Designing a minibinder against RghR

A loop tyrosine is the landmark of this site on RghR, an HTH-type transcriptional repressor from Lachnospiraceae. It lies beside a phenylalanine and a proline, in a hydrophobic patch bordered by polar residues.

The target sequence, possibly one domain of the protein, is: MAETLGQYLRAIREQNKLSTRDVEKETGITTSQLSRLECSHTRNPSPIALKKLALLYNIKLIDLFQKAGYLDSKDVDSYMESCFKGIEKLDQEDKKQIQSQIDYLIFQHDKEREGRNDL

The starting design, a 69-residue minibinder, is: SIPELEKTLRILKEQADIYYSKFEEAEKNSDGDDESDKEIKRLGKIAAKLIIRALMVENKIEKAKAALQ

Predicted structure:
Amino acid sequence: MAETLGQYLRAIREQNKLSTRDVEKETGITTSQLSRLECSHTRNPSPIALKKLALLYNIKLIDLFQKAGYLDSKDVDSYMESCFKGIEKLDQEDKKQIQSQIDYLIFQHDKEREGRNDL
Amino acid sequence: SIPELEKTLRILKEQADIYYSKFEEAEKNSDGDDESDKEIKRLGKIAAKLIIRALMVENKIEKAKAALQ
């Protein structure tokens, strides 16, 4: 049920159509280091490696740190409050509506990327 | 103020670098025992929290700069 950090990173790499060699060229993370991380063989993932992957994959570093067990829910809540004024005053239904708009925008971005690749 | 936020950001980045260096050293010196693993994880948590705090300050700087427009 729970998705591991390694499973998540592999899925994102494959969604971006990147080989482990492509990632090495962009980040300096060796193919063996990335493979171990994706197979959940790395007990304490390097925070800097995760930062490089978040930048390369254009995903949230805070999500990677949370999946790595480096942050608790209080850390995440504090960060989210810093990103949006008034978010601490929103109920769960409001937060779900905001998340839906975010998901829609991400879908639109992925659709444009696929169209560009179709050429 | 933006100058105070930029000073805070610089300090957070310096501290994150220090704790990342400690994390790397702890990894290199580890025999794989539980005590070493706990220390590596502790240092990883500190580095990660400092990196996130730096991102929060960056967000504040961007908002402050936008408000000046």

All structures and effects described here come from computation, and none has been measured experimentally.

The binder's first helix places Y20 and F23 against the target stretch from N44 to I48. Its second helix runs across the site, from target R43, past that tyrosine (Y70) and F65, to Y79 and S82. Edits always refer to the binder, and each design is compared with the baseline, the best design up to that point.

Design 1. I40L leaves predicted binding unchanged. Leucine rests against target N44 on the second helix's path just as isoleucine does, so the branching of this side chain seems unimportant. Contacts shift elsewhere, with the hydrogen bond to target S46 passing from binder Y20 to E24, but there is no net gain. The starting design remains the baseline.

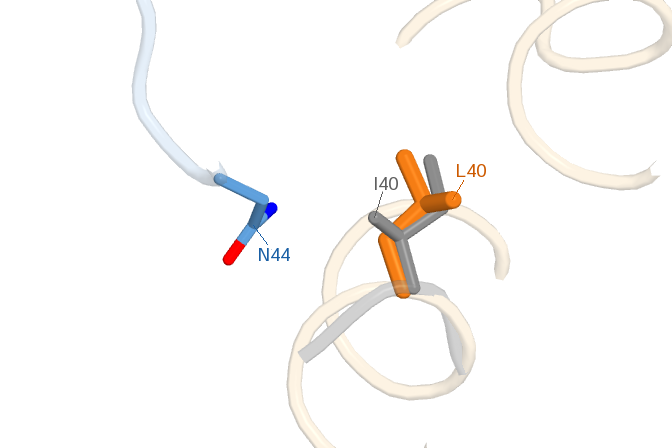
I40L beside target N44, with the old side chain in gray, the new one in orange and the target in blue. The close-ups each come from a single predicted structure, whose polar contacts are dashed; the description keeps to bonds found in a majority of the models.

Design 2. D37E is predicted to be tolerated, without benefit. Near the start of the second helix, aspartate forms a salt bridge with target R43 and hydrogen bonds to target N44. The longer glutamate keeps both and adds packing on R43 and a backbone hydrogen bond to N44, while binder D34 also pairs with R43. These additions may count for little because water competes for polar groups at the edge of an interface. The edit is not kept.

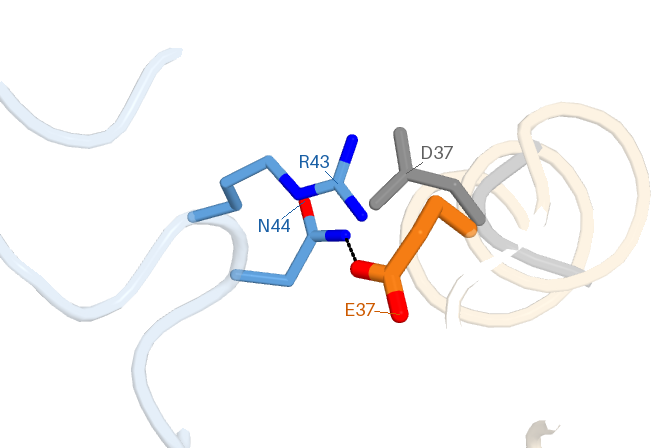
D37E with target R43 and N44.

Design 3. Y20V/K41N/A48V/K49N underperforms in silico and is set aside. Binder V20 still touches target I48 but loses the tyrosine's hydrogen bond to S46 and its packing on P47. Binder N49 gives up the salt bridge to target D75. Although binder N41 bonds to target N44 and binder V48 reaches target P47 and L71, the pose shifts and contacts with target S82 disappear. Lost polar contacts and crowding at position 48 are both plausible causes.

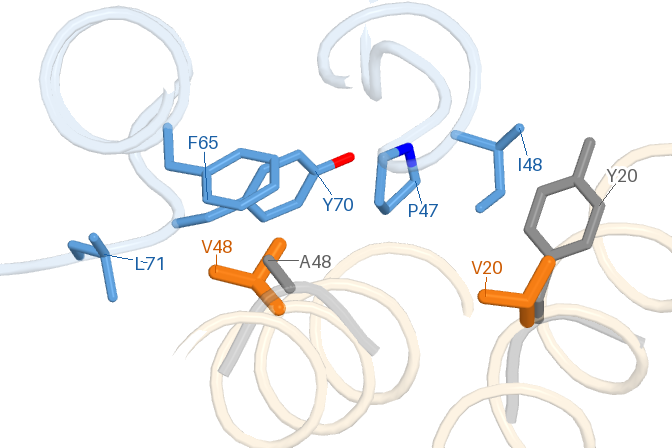
A48V and Y20V with target P47, I48, F65, Y70 and L71.

Design 4. D34K/D37N/K41R/A48S is computed to be neutral, so the baseline stands. Binder N37 loses the salt bridge to target R43, while binder R41 gains hydrogen bonds to target N44 and the A68 backbone and lies against Y70. The loss and gain may offset each other, or both may be minor. Serine at 48 preserves alanine's contacts with target F65 and Y70, suggesting that a small polar group fits there. Position 34 has no lasting target contact in either form.

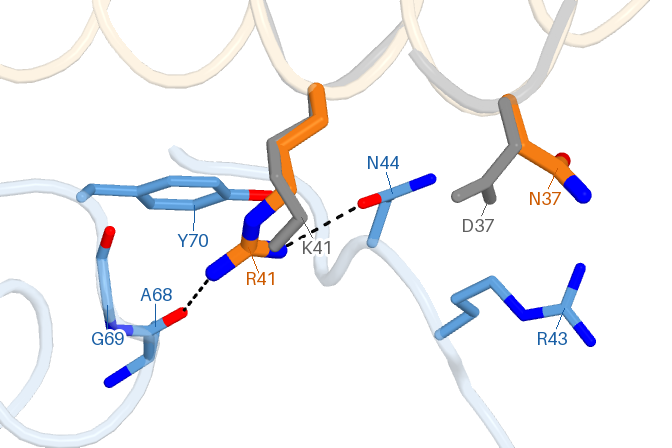
K41R and D37N with target R43, N44, A68, G69 and Y70.

Design 5. G44A outperforms the baseline in silico. Glycine in the binder's second helix only grazes target P47 and Y70, whereas alanine packs against both rings. The added methyl group probably fills a small hydrophobic gap, and alanine also favors a helix more than glycine does. Binder F23 loses its contact with target N44, evidently at an acceptable cost. This single edit is carried forward as the new baseline.

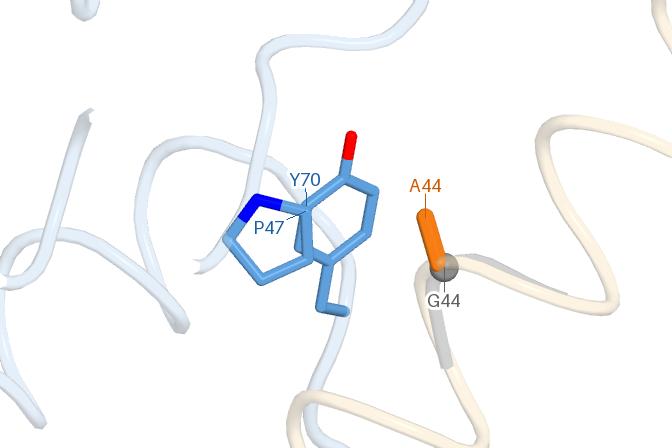
G44A with target P47 and Y70.

Design 6. D37M/I40Q/K49Y/M56A is predicted to be highly damaging and is discarded. Binder M37 and Y49 remove the salt bridges to target R43 and D75, although Q40 stays against target N44. Further along the helix, alanine cannot cover target S78, Y79 and S82 as binder M56 does. The pose shifts, and binder K63 loses its bond to the target S82 backbone. Since design 4 tolerates losing the R43 bridge, positions 49 and 56 are the stronger suspects, though neither is isolated.

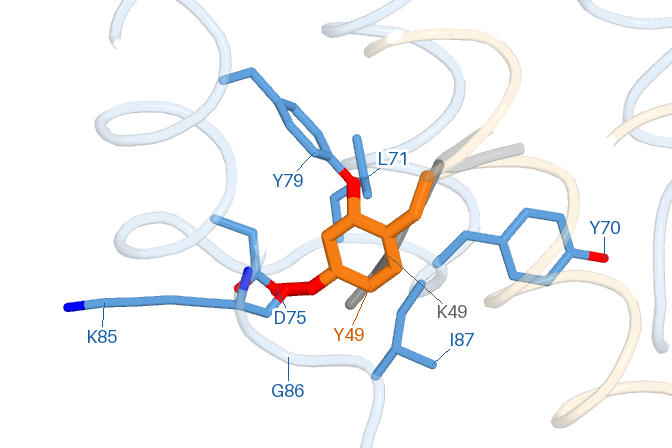
K49Y amid target residues including Y70, L71, D75 and Y79.

Design 7. With D37E, now on the baseline containing A44, predicted binding is unchanged. Glutamate again retains the salt bridge to target R43 and adds packing there, along with a backbone hydrogen bond to target N44. Either acid appears to serve this loop equally well, and aspartate stays.

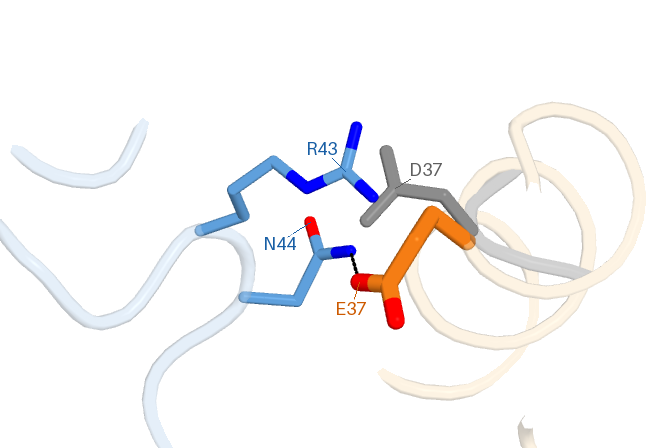
D37E in the A44 background, with target R43 and N44.

Design 8. Predicted binding is sharply reduced by Y20M/E27R/A47K/N59D, and none of these edits is kept. Binder M20 touches target I48 but loses the contacts with S46 and P47. Binder K47 presses on target P47 and I48, where alanine scarcely reaches, bringing bulk and charge to a nonpolar surface. Positions 27 and 59 make only glancing contact before and after. The missing hydrogen bond and an awkwardly placed lysine could each contribute.

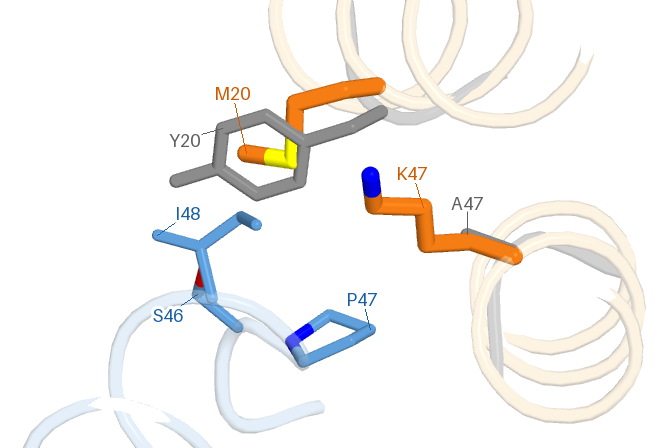
Y20M and A47K with target S46, P47 and I48.

Design 9. I51Y performs on a par with the baseline in silico. In the middle of the second helix, isoleucine packs on target F65, and tyrosine extends that contact to target P47, I48 and K51. There appears to be room for a ring, but the contacts do not explain why wider coverage brings no gain. Isoleucine is retained.

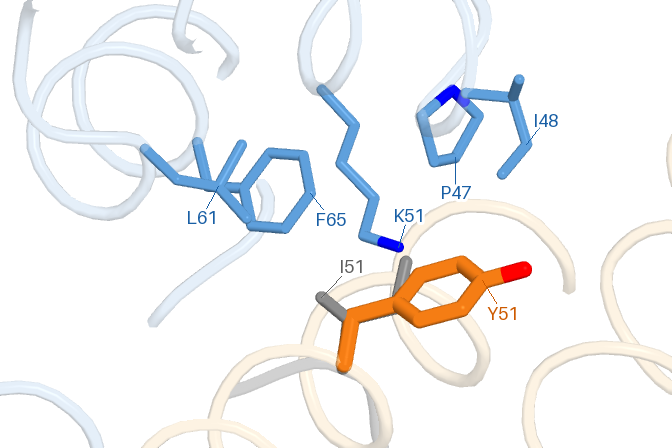
I51Y with target P47, I48, K51, L61 and F65.

Design 10. I40Q/A44I/A48V/I51W is computed to be very unfavorable, leaving the baseline in place. Binder Q40 hydrogen bonds to target N44, and binder I44 still meets target P47 and Y70. Binder V48 adds target P47 and L71, while W51 spreads from target F65 to K51 and L61. Meanwhile, binder F23 comes away from target S46 and P47. Enlarging three residues on one helical face probably overfills the interface and displaces the first helix.

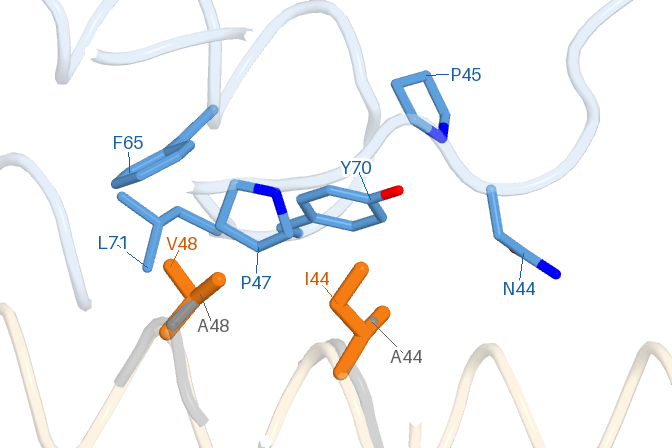
A48V and A44I with target residues including P47, F65, Y70 and L71.

Design 11. N59M makes no appreciable difference to predicted binding. Toward the end of the second helix, asparagine only brushes target Y79, S82 and C83. Methionine settles against Y79, but binder K63 loses its hydrogen bond to the target S82 backbone. The exchange may simply balance out, and it is not adopted.

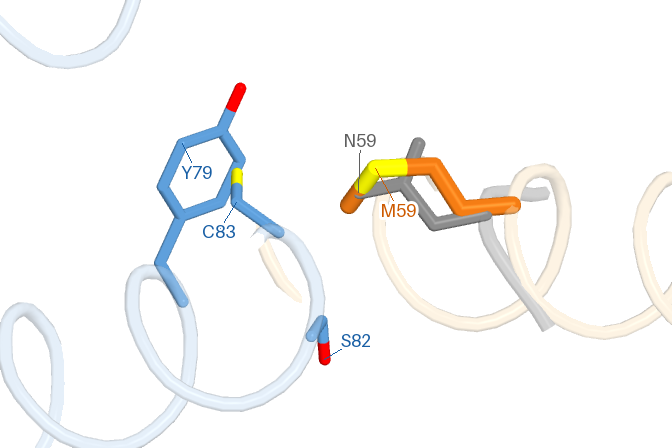
N59M with target Y79, S82 and C83.

Design 12. S21G is predicted to be tolerated but brings no improvement. Neither residue at this first-helix position contacts the target steadily, which fits the lack of effect. Any cost of placing glycine in the helix does not show here, and serine stays.

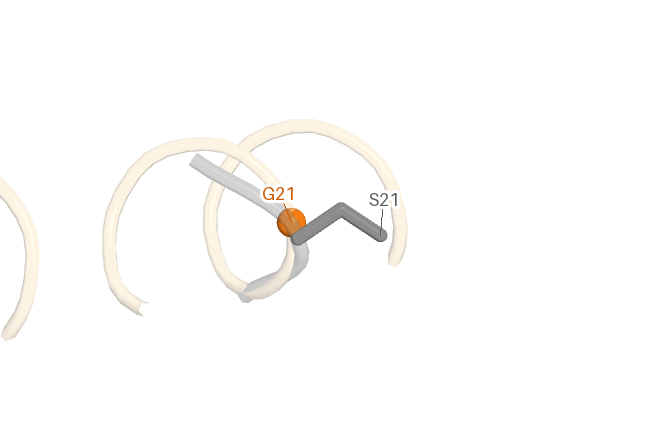
S21G, with no target residue near enough to be drawn.

Design 13. Y20Q/F23Y/S30N/K65E is predicted to be advantageous, and all four edits enter the baseline. Binder Q20 keeps the hydrogen bond to target S46 and the packing on I48, trading contact with P47 for a bond to the I48 backbone. Binder Y23 retains phenylalanine's packing on target S46 and P47 and adds hydrogen bonds to the backbone of N44 and S46. Binder A47 now packs on target P47 too. Binder positions 30 and 65 make no steady contact, so better pairing with the target backbone is the likeliest explanation, though no single edit can be credited.

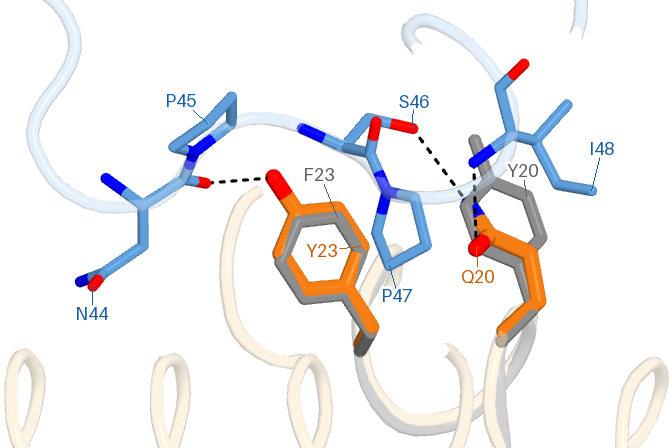
F23Y and Y20Q with the target stretch from N44 to I48.

Design 14. A47G/A48I/I51E/K63R underperforms in silico by a wide margin and is dropped. Binder G47 loses target P47, while binder I48 adds bulk against target P47 and L71. Binder E51 forms a salt bridge with target K51 but abandons F65. Binder R63 holds neither of lysine's contacts, with the target S82 backbone and K85. The new charge pair apparently cannot make up for the disturbed packing and lost end contacts.

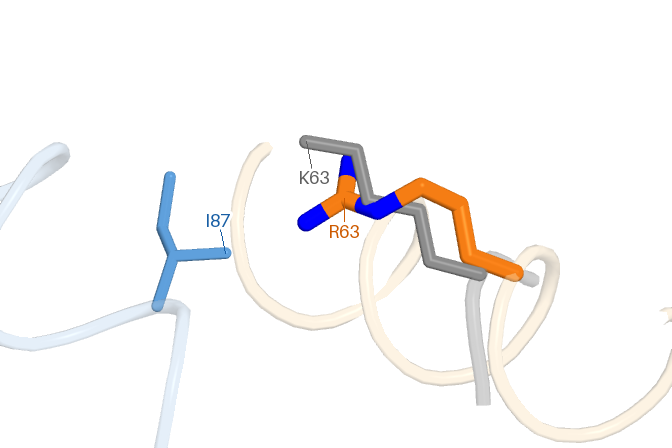
K63R near target I87.

Design 15. For I40L/K45R/I51M/L55Q, predicted binding holds level, and the baseline is kept. Binder L40 stays on target N44. Binder R45 keeps lysine's packing on target Y70 and adds a salt bridge to D72 and a hydrogen bond to the G69 backbone. Binder M51 maintains target F65 while reaching P47 and I48, and binder Q55 exchanges target Y79 for L61. Preserving the contacts with F65 and Y70 may be why so much change is tolerated.

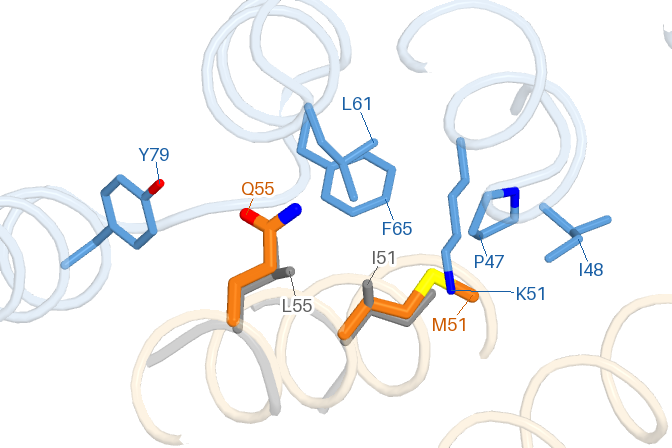
I51M and L55Q with target P47, I48, K51, L61, F65 and Y79.

Design 16. K41P/A44L/K45L/M56L is computed to be severely unfavorable and is not carried forward. The original residues touch target N44, P47, Y70 and the surface around Y79, but the edited binder cannot be placed reliably, so its contacts are unknown. Proline at 41 could disrupt the second helix, and leucine at 44 could overfill the space that suits alanine. These are inferences from chemistry alone.

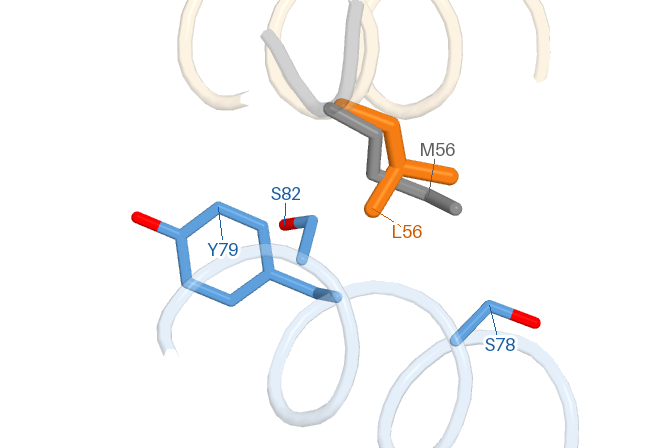
M56L with target S78, Y79 and S82.

The best design overall is design 13, which carries Y20Q/F23Y/S30N/G44A/K65E. It outperforms the starting design in silico, and its interface is modelled with confidence.

Its sequence is: SIPELEKTLRILKEQADIYQSKYEEAEKNNDGDDESDKEIKRLAKIAAKLIIRALMVENKIEKAEAALQ

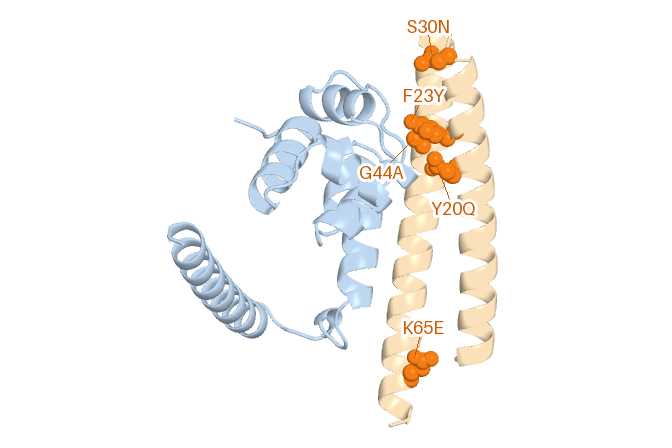
The final complex, with the target in pale blue, the binder in pale orange and side chains that differ from the start as orange spheres.

The predictions favor a helix lying close against target P47, F65 and Y70, with small residues at binder positions 44, 47 and 48. Alanine at 44 is the only individually demonstrated gain in the models. Binder position 51 accepts isoleucine, tyrosine or methionine against target F65, and I52 and M56 extend the hydrophobic contact toward target Y79. On the first helix, the favored residues both pack and hydrogen bond along target N44 to I48, as Q20 and Y23 do.

At the edges, the best model retains binder D37 against target R43, K49 against D75 and K63 against the S82 backbone, while extra salt bridges bring no predicted gain. The predictions argue against enlarging binder positions 44, 47 and 48, stripping the hydrogen-bonding group from 20, replacing K49 or M56, and putting an acid at 51 or proline in the second helix. Each of these cautions rests on edits made in combination, so their individual costs remain uncertain.